Student: What is the target?

Tutor: A bacterial protein containing a co-chaperone DjlA N-terminal domain. The site is mostly helical, mixing charged and hydrophobic side chains with short loops.

Student: Here is the target: MDIGLNGFSAAQQRALLELLVLAMYADGHLTTIEDEQLQKLLTAFGHTEEFDRQREFDAAVTRMRPFAQSIQKAKEQALLLADAFTTRSQQKQVYGAVQQMMTSDQHVSSWESTLLSELGLKFRM

And the starting minibinder: DEEELKEEKEEIRKEIKELIEKLEKLLEELKEVKKKGKGSKKKRKELKKEILRPKRFLDSLNWRLDAIDEDPDSFVFDFDVDGQYFRMPVSR

Backbone model:
Amino acid sequence: MDIGLNGFSAAQQRALLELLVLAMYADGHLTTIEDEQLQKLLTAFGHTEEFDRQREFDAAVTRMRPFAQSIQKAKEQALLLADAFTTRSQQKQVYGAVQQMMTSDQHVSSWESTLLSELGLKFRM
Amino acid sequence: DEEELKEEKEEIRKEIKELIEKLEKLLEELKEVKKKGKGSKKKRKELKKEILRPKRFLDSLNWRLDAIDEDPDSFVFDFDVDGQYFRMPVSR
């Protein structure tokens, strides 16, 4: 995941992390590749210590948990999070990050496919 | 389908049990490395990483199980890594 995150505000960084958590936790099987990409993202956001990254990750998981029970709630929350990204460049970076995460193990669930499709429509991809 | 969902729950519970067993082994290994004292900082740092990853995997399984289980029975799995305390509700 090689995106130029220096231009993202703290709120945008949080929104991207939350989008990725929604995309990846849906079926319960976080993979090693996905975990590594999330850890790299948190490092790029400036969380260079192991426990600081864990705190940020745990907070994102907690905030997204209410939306895990239905694809409709997850879709609505994902579109709300997407509103934080207002430039075309930012939208391309976010879409690419979500897409790369979902396709990293060559297996895309119906849930992941739905979220990626909705995000693509939102960003006109 | 109710039968497919039941099978998914059972598989997730099996995976959770295996991850808890793995975490318990890693935590015991960390305890032994800490007994050796000096010269173990690199190994302890590596073990911390090796513990936190399966902890995150366990979190994702608990998330899914709680989302699909209407009548959860759970316990709390607690552990410490280098002074950082973790508390994980786990469905059974």

How do they meet?

Tutor: Mainly through the binder's second helix, with help from two strands. All structures and binding outcomes here come from computation, not measurement.

Student: What does K48D/R56Y/A67S/V81I do to the binder?

Tutor: Predicted binding is greatly reduced, with no reliable pose. Binder Arg56 originally forms a salt bridge with target Asp35 and a hydrogen bond with Gln54. Tyrosine lacks that charge, while Asp48 brings an acid near target Glu50; either could hurt.

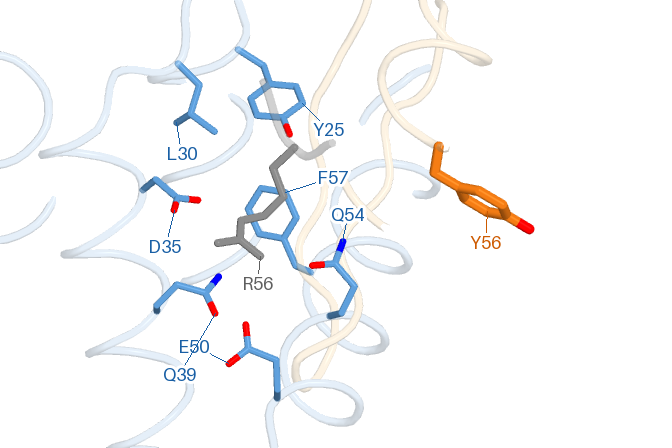
R56Y overlaid on the earlier pose near target Asp35 and Gln54, with the old side chain gray, the new orange and target residues blue. The close-ups each come from a single predicted structure, whose polar contacts are dashed; the text counts only contacts that most of the models share.

Student: And L52G/R56E/S60G?

Tutor: Predicted affinity decreases sharply, and the pose is uncertain. Glu56 would probably repel target Asp35. The glycines remove side chains lying against target Phe51 and Tyr25, and may loosen the helix.

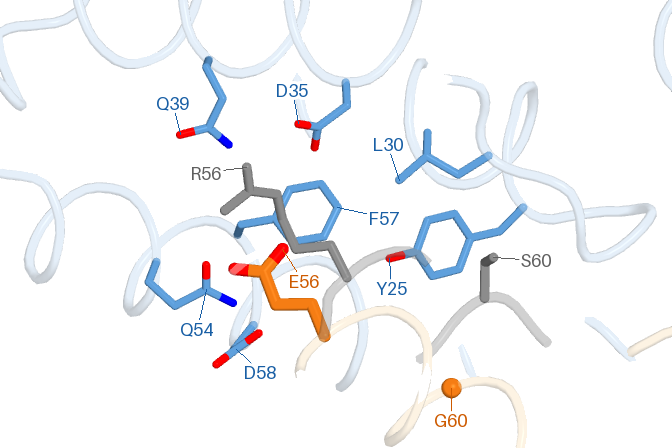
R56E/S60G overlaid on the earlier pose near target Tyr25 and Asp35.

Student: What about K48Q/L52F/R56F?

Tutor: This is expected to be a much weaker binder, without a dependable pose. Phenylalanine cannot reproduce Arg56's polar bonds, though the changes beside target Glu50 and Phe51 may also contribute.

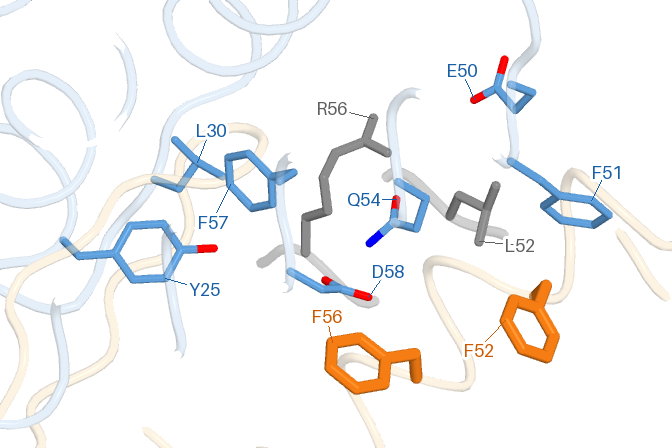
R56F/L52F overlaid on the earlier pose near target Phe51 and Gln54.

Student: How does K49R/F57V/Q84L fare?

Tutor: Predicted binding is weaker. Binder Phe57 covers target Leu30, Thr31, Thr32 and Asp35, whereas valine only grazes Leu30. Arg49 gains a salt bridge to target Glu50, but binder Arg53 loses one to Glu36.

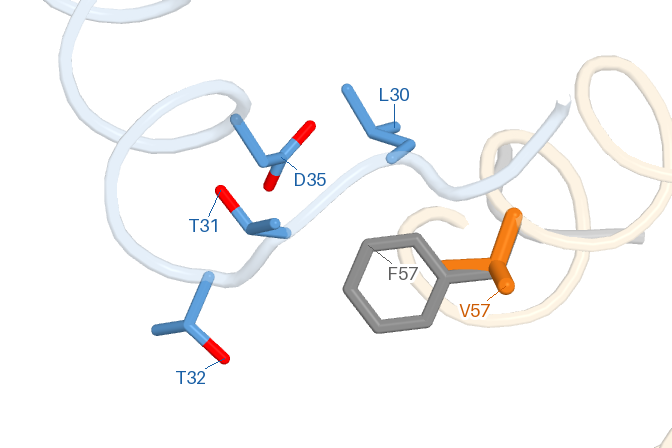
F57V beside target Leu30, Thr31, Thr32 and Asp35.

Student: And E8D/F57H/L61A?

Tutor: The predicted effect is negative. His57 still reaches target Leu30, but Ala61 gives up leucine's contacts with Gly28 and His29, and binder Glu15 also releases His29. A looser hold on this loop may be responsible.

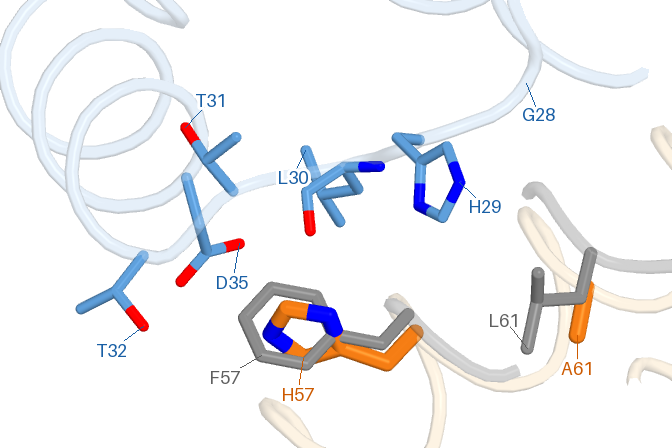
F57H/L61A beside target Gly28, His29 and Leu30.

Student: What happens with L52T/K55M/D66N?

Tutor: Predicted affinity decreases steeply, leaving no trustworthy pose. Met55 and Asn66 cannot keep the salt bridges to target Asp58 and Arg65, and threonine offers target Phe51 less hydrophobic surface than leucine.

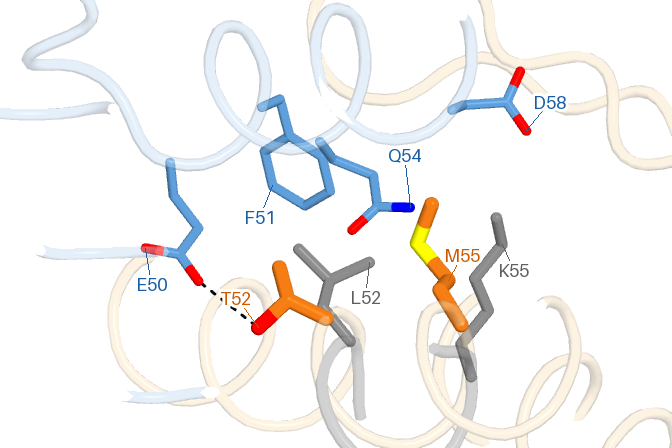
L52T/K55M near target Phe51 and Asp58.

Student: And L52F/S60V/A67F?

Tutor: Predicted binding is improved, making this the current lead. Phe52 keeps leucine's partners. Val60 trades serine's hydrogen bonds to the target backbone for packing against Met24, Gly28, His29 and Leu30, while Phe67 extends to target Trp111. Extra hydrophobic burial probably helps, though no single substitution can be credited.

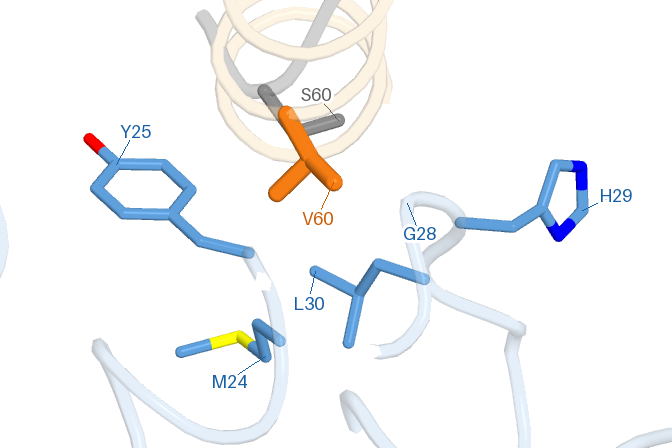
S60V among target Met24, Gly28, His29 and Leu30.

Student: From there, what does F52L/R56L/F57Y do?

Tutor: Predicted binding is far weaker, and the pose becomes unreliable. In the current lead, Arg56 bridges both target Asp35 and Glu50, which leucine cannot do. Leu52 is tolerated in the starting design, so suspicion falls mainly on Leu56, although Tyr57 may contribute.

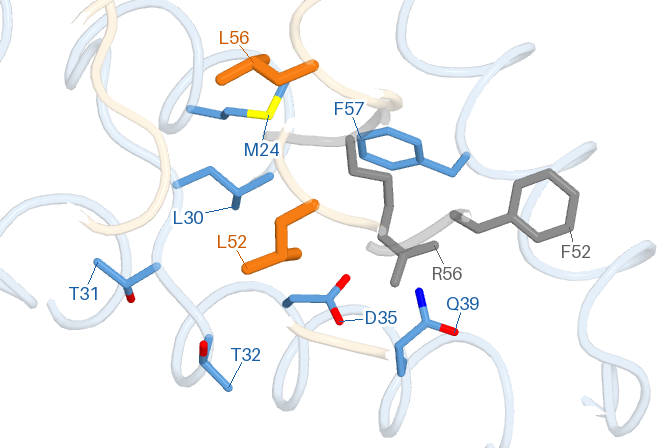
R56L/F52L, with target Asp35, Gln39 and Phe57 shown.

Student: What about R53Q/F57I/L61K/W63Q?

Tutor: Predicted affinity increases, and this becomes the current lead. Gln53 replaces a salt bridge to target Asp35 with a hydrogen bond, and Lys61 bonds to target His29. Ile57 retains only Leu30 as a partner. Gln63 loses target Trp111 but keeps Tyr25 and the hydrogen bond to Ala68's backbone. Apparently neither binder position needs an aromatic ring.

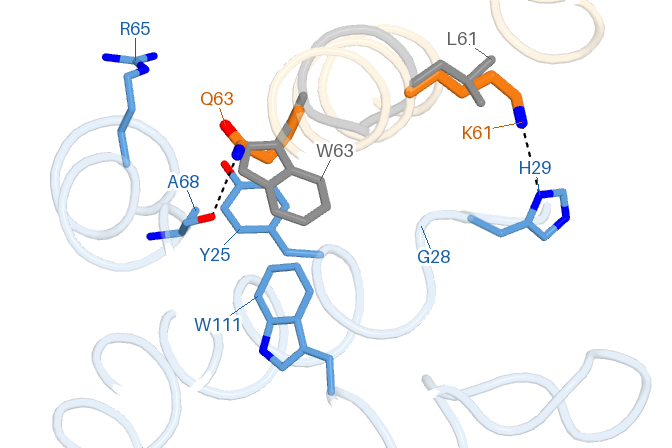
W63Q/L61K near target Tyr25, His29 and Ala68.

Student: And F52Y/K61Q/Q63R?

Tutor: The predicted effect is strongly negative. Tyr52 loses target Phe51, and Gln61 drops the His29 bond. Arg63 abandons target Ala68 and approaches Arg65, where like charges probably repel.

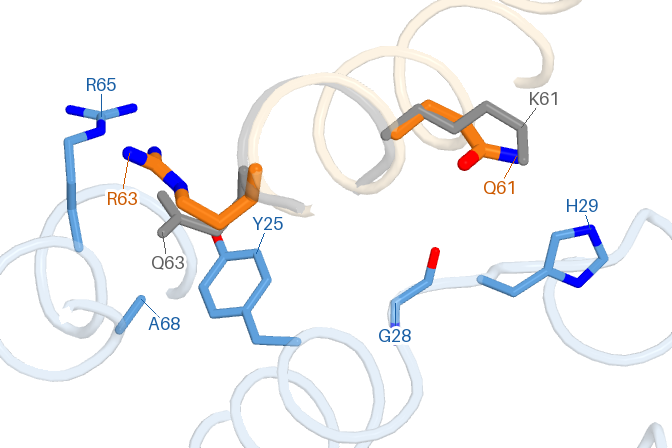
Q63R/K61Q near target His29, Arg65 and Ala68.

Student: How about F52Y/V60T/Q63S/F67Y?

Tutor: Predicted binding is substantially reduced. Tyr52 again misses target Phe51, Thr60 loses His29, and Ser63 seems too short for Ala68. Added hydroxyls may also be costly to bury against hydrophobic surfaces.

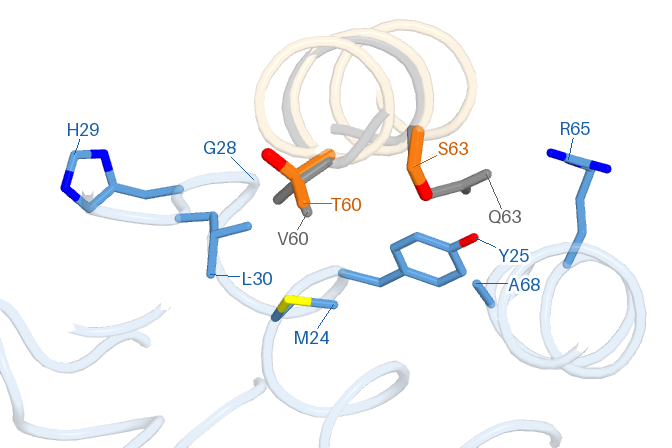
V60T/Q63S near target Met24, His29 and Ala68.

Student: And K49L/I57L/Q84K?

Tutor: It is expected to be a weaker binder. Leu49 and Leu57 add packing on target Glu50 and Asp35, respectively, but Lys84 places a positive charge near target Arg55, a plausible penalty.

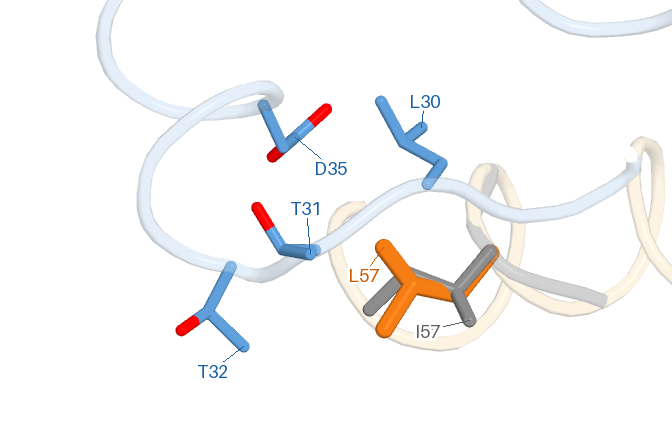
I57L beside target Leu30 and Asp35.

Student: What does K55R/D59Y/K61T/D82E give?

Tutor: Predicted affinity decreases greatly. Arg55 keeps the bridge to target Asp58, and Tyr59 removes a like-charge pairing with it. However, Thr61 leaves target His29, Glu82 leaves Phe51, and binder Phe67 slips off Trp111. Those losses may outweigh the gains, but the contacts do not clearly explain so large a drop.

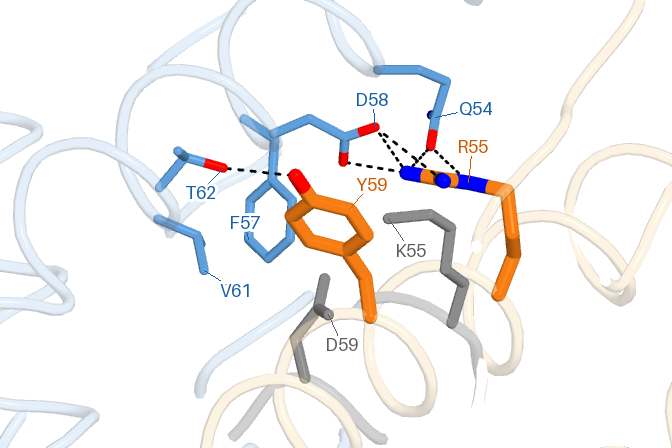
D59Y/K55R near target Gln54, Asp58 and Thr62.

Student: And S74V/Q84Y/F86I?

Tutor: Predicted binding is stronger, so this is now the current lead. Where Gln84 rests only on target Phe51, tyrosine also lies against Gln54 and Arg55, hydrogen-bonding to their backbones and to Asp58. Ile86 gives up phenylalanine's contacts and Val74 has no steady ones, so Tyr84 is the likeliest contributor.

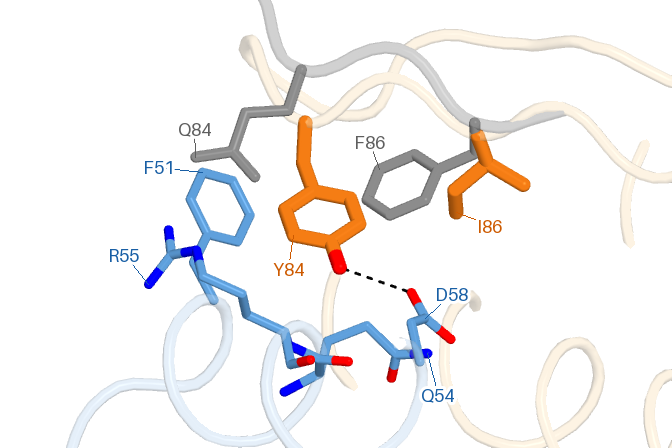
Q84Y/F86I near target Phe51, Gln54, Arg55 and Asp58.

Student: What about K48Y/K49R/F52K/R56S?

Tutor: Predicted binding is drastically reduced, with no credible pose. Serine has neither the reach nor the charge to bridge target Asp35 and Glu50, and Lys52 removes the ring beside target Phe51.

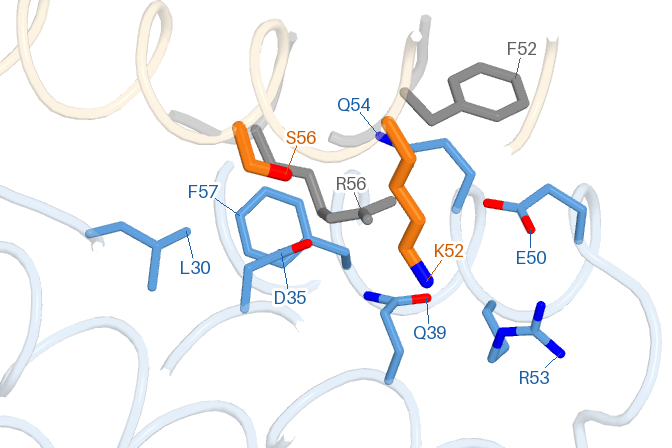
R56S/F52K overlaid on the earlier pose near target Asp35 and Glu50.

Student: And K48D/R64Q/F67W/Y84N?

Tutor: This is expected to be a far weaker binder, and its placement is uncertain. Asn84 is probably too short for tyrosine's network, Asp48 may repel target Glu50, and Trp67 could crowd target Trp111.

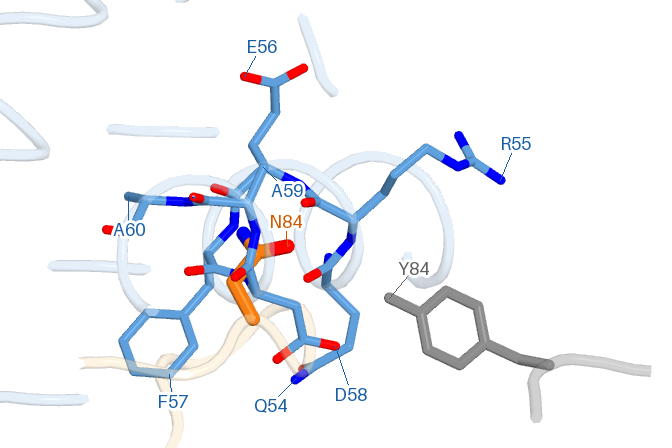
Y84N overlaid on the earlier pose near target Gln54, Arg55 and Asp58.

Student: Which design is best overall?

Tutor: The one combining L52F/S60V/A67F, R53Q/F57I/L61K/W63Q and S74V/Q84Y/F86I. Its interface is confidently modelled, and predicted binding is much stronger than at the start.

Its sequence is: DEEELKEEKEEIRKEIKELIEKLEKLLEELKEVKKKGKGSKKKRKELKKEIFQPKRILDVKNQRLDFIDEDPDVFVFDFDVDGYYIRMPVSR

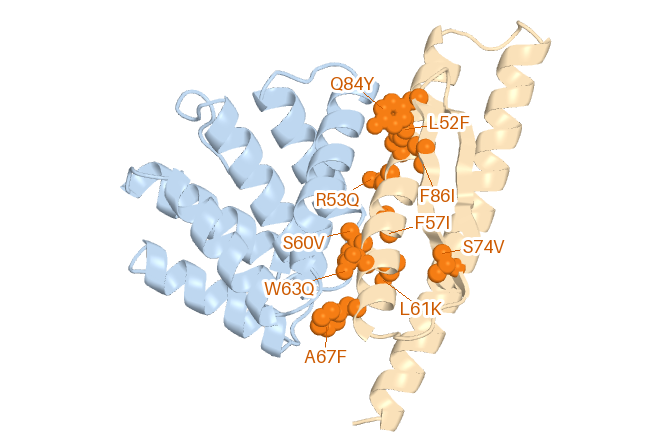
The final complex, with the target pale blue, the binder pale orange and side chains that differ from the start as orange spheres.

Student: So what does this target want from a binder?

Tutor: The predictions favor a charged center flanked by hydrophobic packing. Binder Arg56 bridges target Asp35 and Glu50, while Lys55 pairs with Asp58. Every mutant replacing Arg56 loses a reliable pose, although each carries other substitutions too.

Around that center, they favor hydrophobic binder side chains: Phe52 against target Phe51, Ile57 against Leu30, Val60 against Met24 and the adjoining loop, and Phe67 against Trp111. Neutral hydrogen-bonding groups complete the interface, with binder Gln53 reaching target Asp35, Gln63 reaching Ala68's backbone, and Tyr84 both packing and bonding along the helix from Phe51 to Asp58.

They argue against replacing Arg56, putting glycine or polar residues at binder position 52, placing an acid at 48, or adding positive charge at 63 or 84, near the target's arginines. Because the substitutions come in groups, each preference remains an inference.